# Side-chain replacements in a minibinder against a bacterial solute-binding protein

A helical glutamine stood out in the target site, offering the starting binder both its side chain and its backbone for hydrogen bonding. The target was a solute-binding protein family 3/N-terminal domain-containing protein from Pseudomonadota, and the binder was a helical miniprotein of 65 residues. None of these binders was made or assayed, so every structure and effect on binding is a prediction.

Target sequence: MKLSTIIALGFILASTAARAEDPPLKMGVEGAYPPFNAVDAAGKVEGFDVDIGEAICNRLNRTCEWVVVQWDGLIPALQAEKIDVLMSSMTITEERKQQVLFSKPYYFSYGMMIANKGSGLGFSSDGLKGHDVGVQAATTHEHWLRDKFGDAIKLHGYPSSDEMFLDFQNGRLDAVFAEAPAMVPWMEANGGVAAYEQIGPNITDAALGTEIGIAVRKDDTELAGDINAALDEIIADGTFKTAAKKYFSFELRPQ

Starting binder: SKVEKMLKVYAENAPRMTARQKQVMDNPVAAAEERGYDEDNMIVKYALRQMRLFLMKNMGVKFDD

Predicted complex (target, then binder):
Amino acid sequence: MKLSTIIALGFILASTAARAEDPPLKMGVEGAYPPFNAVDAAGKVEGFDVDIGEAICNRLNRTCEWVVVQWDGLIPALQAEKIDVLMSSMTITEERKQQVLFSKPYYFSYGMMIANKGSGLGFSSDGLKGHDVGVQAATTHEHWLRDKFGDAIKLHGYPSSDEMFLDFQNGRLDAVFAEAPAMVPWMEANGGVAAYEQIGPNITDAALGTEIGIAVRKDDTELAGDINAALDEIIADGTFKTAAKKYFSFELRPQ
Amino acid sequence: SKVEKMLKVYAENAPRMTARQKQVMDNPVAAAEERGYDEDNMIVKYALRQMRLFLMKNMGVKFDD
């Protein structure tokens, strides 16, 4: 009886120590939107969204567990509790606010269309008429192009920006439309302004949206508050700026 | 190294590329070369990723990871 009690106490102490930690935060990410988020050849997630997400988890004293989810599955996965945090460069919109609770914006963006240099394309229904234009499906960019140009263009929706850019390189698309912070690094890796040119202006229309946020479930107000506090800290202490300098030659948060 | 592996696979498949395919692939190679093939540089990583996707999709290359 006495010897058995000592052994039992030893196992109990080890068990209680192991259970004192908070569970990991399940961080949902597309993994196909470099340099914000990508899955490398070894299956590891990486990018700016991952670095900021890890900094947030650290401030919350939580481990990040990254869950790769196809873009159009991210909000459903959040609502089904398959992920706790949607950390995947999602534009804040009024429609999405009906489904999820957003953090403060962690970066700002605008829409950008590019084509091959010397294409002669113009940013109008007439200037794009009959041309093949690529976009990621289920994005504000897809909706914006459809509303702006309608049947004037041959609009191609892709599951990811990776697939869109591959078809653009292969000559299957005459132009592509995406967030400038993703477009500029892609151009730098693929020939820059010697190969490509911007068509039309920077697009900051309200219908497209310019604010990028982190999403949680609508009833998860404590987690949203904790994320906002962590964002304030990492912006104020330079952690955000240090992370951004790894990926961008320009400011994600203009003053 | 990841760069050496990628350049070898590119060289093995270049003879069966069209002139346009080769021109398209030369751009990420040049971007990586300009940065000393530094595998920690974000543009080099992105360039290698583009080459991998192109070789898989358009050349049928399978990578052992």

Each variant was built on the working design, the best one up to that point.

1. R49F replaced an arginine in the binder's third helix that lay against target P34 and A38 and formed a salt bridge with D162. Computed binding went down sharply, and the arginine stayed. The variant could not be placed reliably on the target, probably because a phenyl ring offers the aspartate no countercharge.

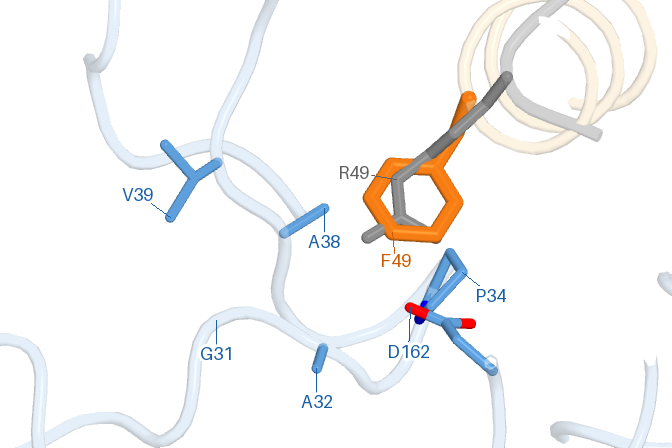
R49F near target P34, A38 and D162, with the old side chain gray, the new one orange and target residues blue. Dashes in these pictures mark polar contacts in a single prediction; the description keeps to bonds found in a majority of the models.

2. In the second helix, R20Q shortened and neutralized a side chain that hydrogen-bonded to the backbone of target Q169. The variant ranked about level with the start and was set aside. The glutamine only grazed Q169, suggesting that the original bond contributed little.

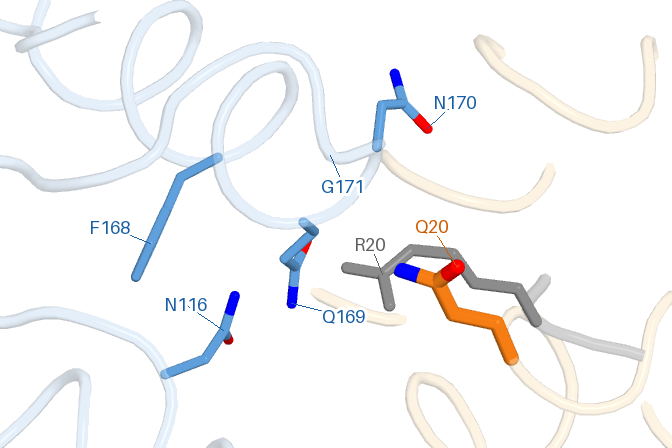
R20Q beside target N116, F168 and Q169.

3. R49F/Q50S changed both the arginine paired with target D162 and its neighbor, a glutamine hydrogen-bonded to target Q169. The pair was predicted to diminish binding greatly and was dropped. Again no dependable complex emerged. R49F had done as much alone, so this said little about the serine.

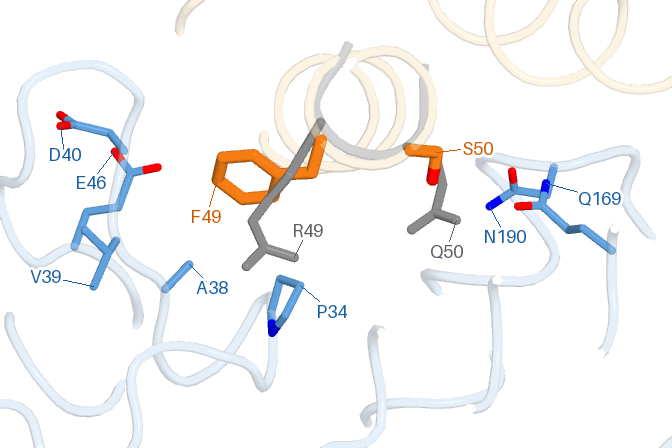
R49F/Q50S with target P34, A38, Q169 and N190.

4. A47T enlarged a third-helix alanine that just reached target A189. It was expected to enhance affinity and entered the working design. The threonine settled against A189, while binder Q50 lost its hydrogen bond to target Q169. Filling a small gap apparently outweighed that loss.

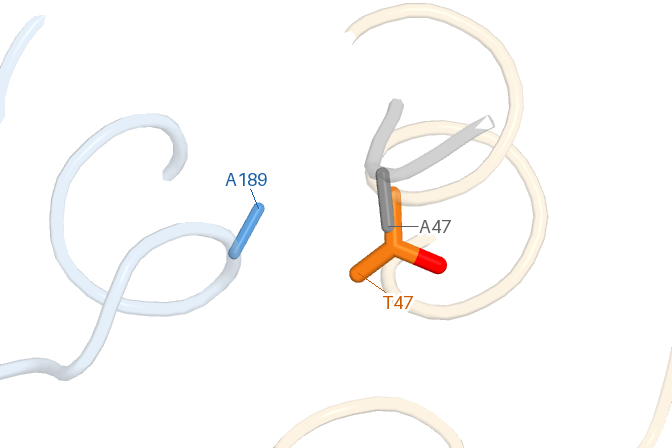
A47T opposite target A189.

5. M42R put a charge early in the third helix, where methionine rested on target P35 and Y247. Computed binding hardly moved, and methionine was retained. The arginine kept the Y247 contact and made a salt bridge with target E188, which may only have repaid the cost of taking water away from the charges.

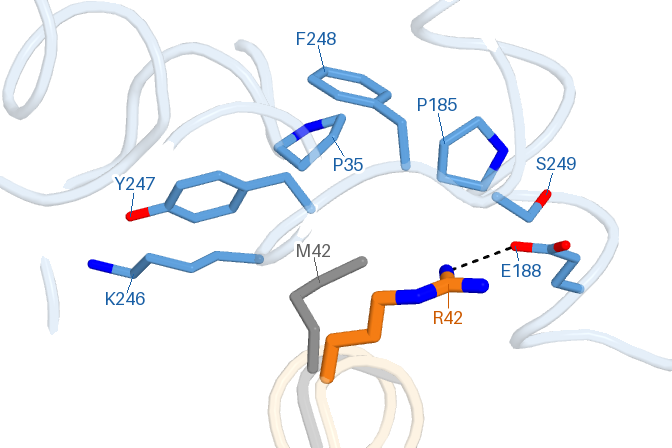
M42R among target P35, E188 and Y247.

6. Q50M exchanged an amide for a nonpolar side chain of similar length, at a position now only loosely touching target D162, Q169, W186 and N190. This variant ranked lower and was discarded. Methionine did lean on N190, but its poor hydrogen bonding probably suited these largely polar surroundings less well.

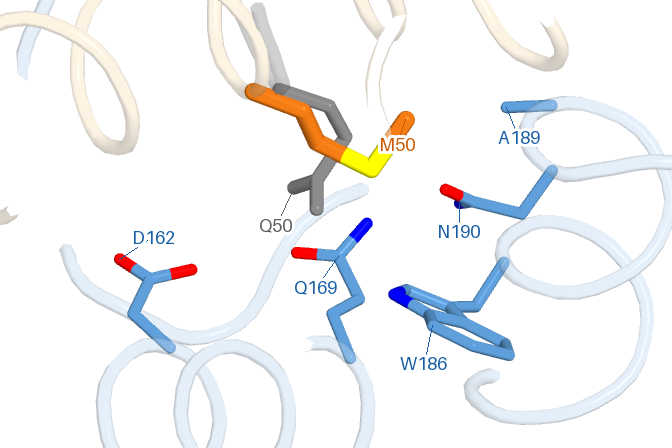
Q50M with target D162, Q169, W186 and N190.

7. Late in the third helix, N58Y replaced an asparagine hydrogen-bonded to target N170. It was predicted to boost binding greatly and joined A47T in the working design. The tyrosine lay across target L166 and N170 and hydrogen-bonded to the D167 side chain and the backbone of L166 and D167. Elsewhere, binder Q21 gained a bond to target N170, and binder Q50 both bonded to and pressed against target Q169. A long aromatic side chain with a polar tip seemed well matched to a leucine surrounded by polar groups.

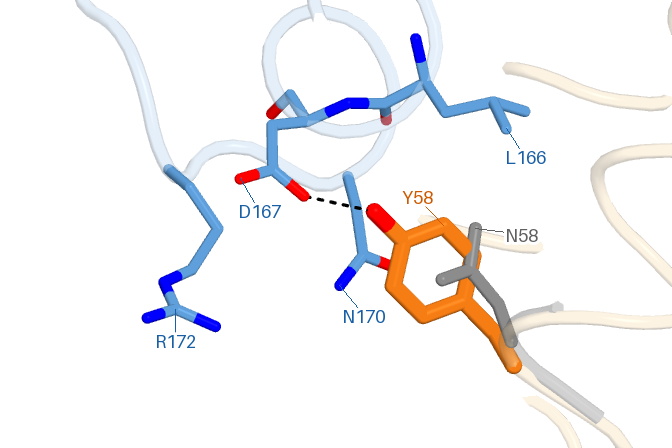
N58Y beside target L166, D167 and N170.

8. Q50S, now on its own, shortened a glutamine that was hydrogen-bonding to target Q169 and W186. Predicted affinity was essentially unchanged, so glutamine remained. Serine bonded to target N190 instead, and one polar partner appeared able to stand in for the others.

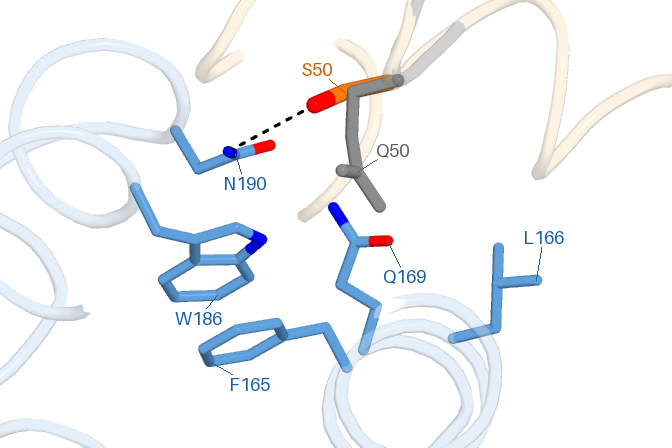
Q50S near target Q169, W186 and N190.

9. V9K/P28M altered a first-helix valine with no lasting target contact and a second-helix proline that brushed target A189 and N190. Computed binding went up, and both replacements were carried forward. The lysine made no steady contact either, whereas the methionine rested on N190. Binder T47 gained a hydrogen bond to the A189 backbone and binder D65 met target A41, while binder N27 let go of target N190 and G191. The new packing, or the removal of a proline from a helix, could explain the gain, but neither replacement was tried alone.

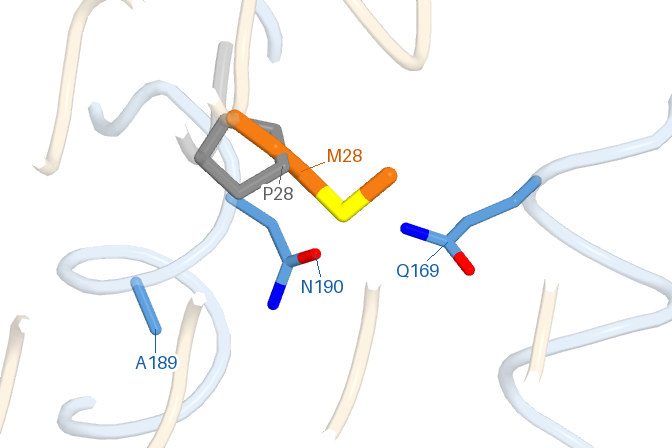
P28M with target Q169, A189 and N190.

10. I43V trimmed a carbon from a third-helix isoleucine lying against target E188 and A189. The ranking stayed about where it was, and isoleucine was kept. Valine reached the same residues, so the extra carbon seemed dispensable.

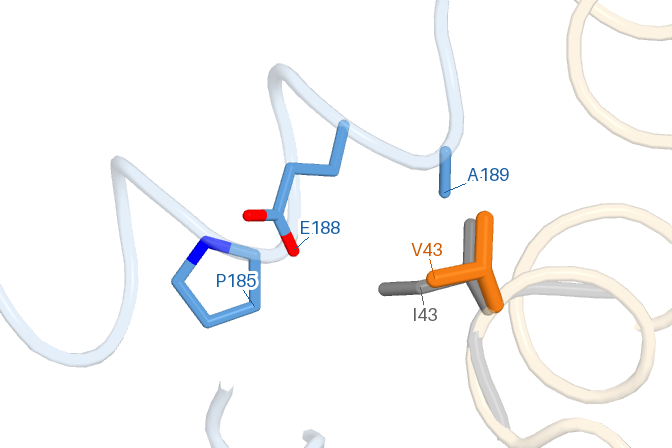
I43V beside target P185, E188 and A189.

11. A31L/I43V combined that trimming with the enlargement of a second-helix alanine seated on target A189. The combination was expected to reduce affinity severely and was not adopted. No trustworthy bound arrangement was found. Since I43V alone had been tolerated, suspicion fell on the leucine, whose bulk may have disturbed the close approach of the helices.

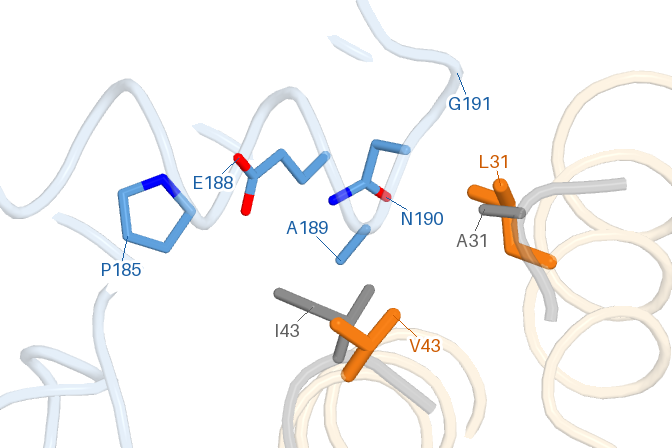
A31L/I43V near target E188, A189, N190 and G191.

12. R20K kept the positive charge of an arginine that by now hydrogen-bonded to target N116 and the backbone of F168 and Q169. Computed binding held roughly steady, leaving the working design as it was. Lysine made only glancing contacts there, and binder D65 left target A41. As with R20Q, the arginine's bonds seemed to count for little.

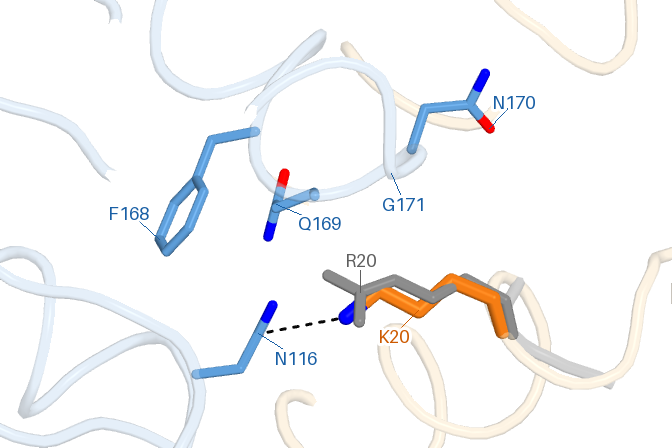
R20K with target N116, F168, Q169 and N170.

13. F54R replaced a third-helix ring that covered target L166, Q169 and N170. It was predicted to diminish binding, so phenylalanine stayed. The arginine still lay on L166 and hydrogen-bonded to Q169, while binder R20 traded its hydrogen bonds for contact with N170. A flexible, charged chain probably covered this patch less well than a flat ring.

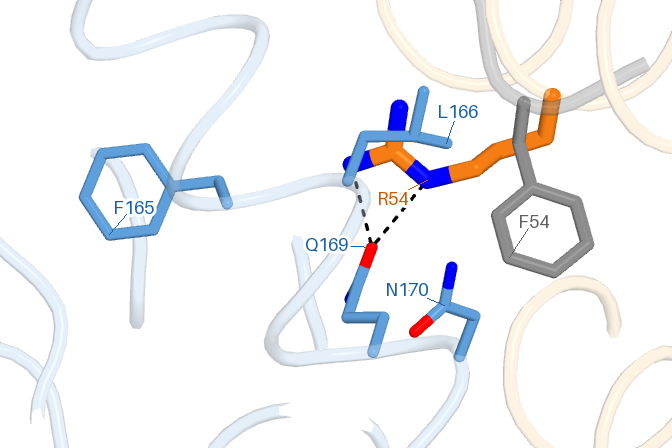
F54R opposite target L166, Q169 and N170.

14. Q50T put a short, branched alcohol in place of the glutamine that bonded to and rested on target Q169. No appreciable change in affinity was expected, and the variant was passed over. Threonine only skimmed target L166, Q169 and N190, and binder L53 and D65 lost touch with target D162 and A41, respectively. Taken with serine and methionine, this suggested that polarity mattered here more than any particular bond.

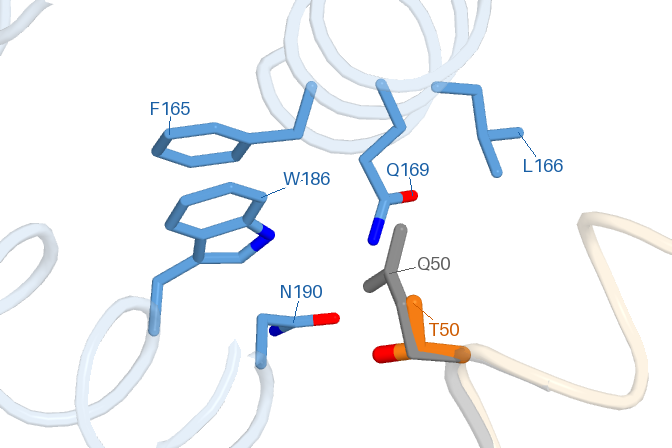
Q50T among target L166, Q169, W186 and N190.

15. A31L/T47W enlarged both the alanine sitting on target A189 and the threonine bonded to its backbone. The variant ranked far lower and was rejected. Leucine found room against target A189, N190 and G191, but tryptophan scarcely met A189 and lacked the backbone bond. Binder Q50 and F54 also lost their hold on target Q169. The added bulk may have shifted the third helix, though the blame could not be divided between the replacements.

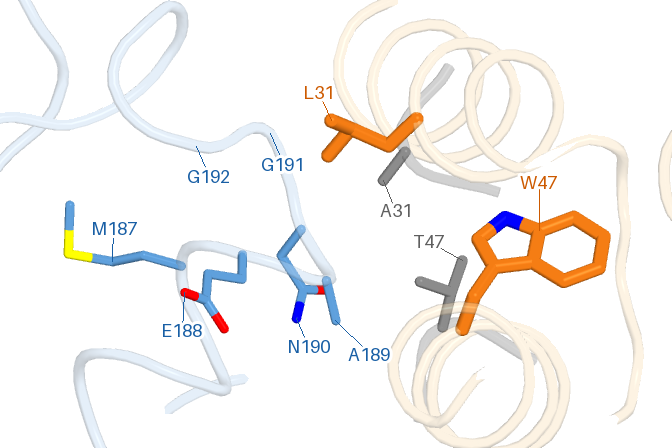
A31L/T47W near target A189, N190 and G191.

The best design overall was variant 9, which carried V9K/P28M/A47T/N58Y. It ranked far higher than the start, and its interface was modelled with confidence.

Final binder: SKVEKMLKKYAENAPRMTARQKQVMDNMVAAAEERGYDEDNMIVKYTLRQMRLFLMKYMGVKFDD

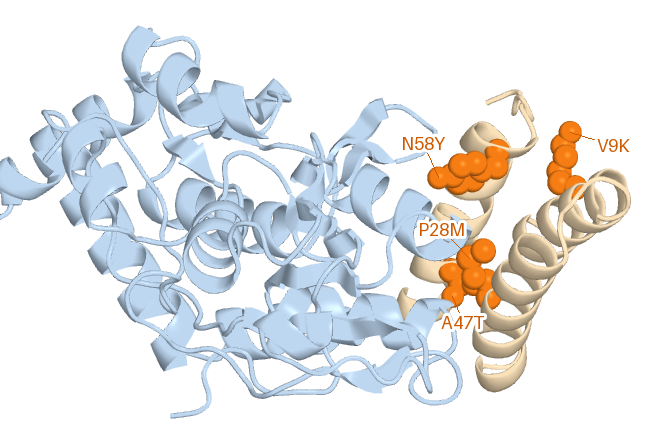
The whole final complex, with the target pale blue, the binder pale orange and side chains that differ from the start as orange spheres.

The predictions favored an interface carried mainly by the binder's third helix. They called for aromatic rings over target L166 and N170, with phenylalanine at binder position 54 and a tyrosine at 58 that also bonded to target D167. Arginine was strongly preferred to phenylalanine at 49, opposite target D162. Binder Y46 lay against target P34, P185, W186 and A189 but was never varied, so its importance remained untested.

Around target A189, the predictions favored compact binder residues, alanine at 31 and threonine at 47, with methionine nearby at 28 as part of the V9K/P28M pair. Binder position 50 suited a polar side chain, whether glutamine, serine or threonine, while 20, 42 and 43 tolerated the replacements tried without benefiting. The changes to avoid were removing the charge at 49, putting arginine at 54 or methionine at 50, and crowding target A189 with large side chains.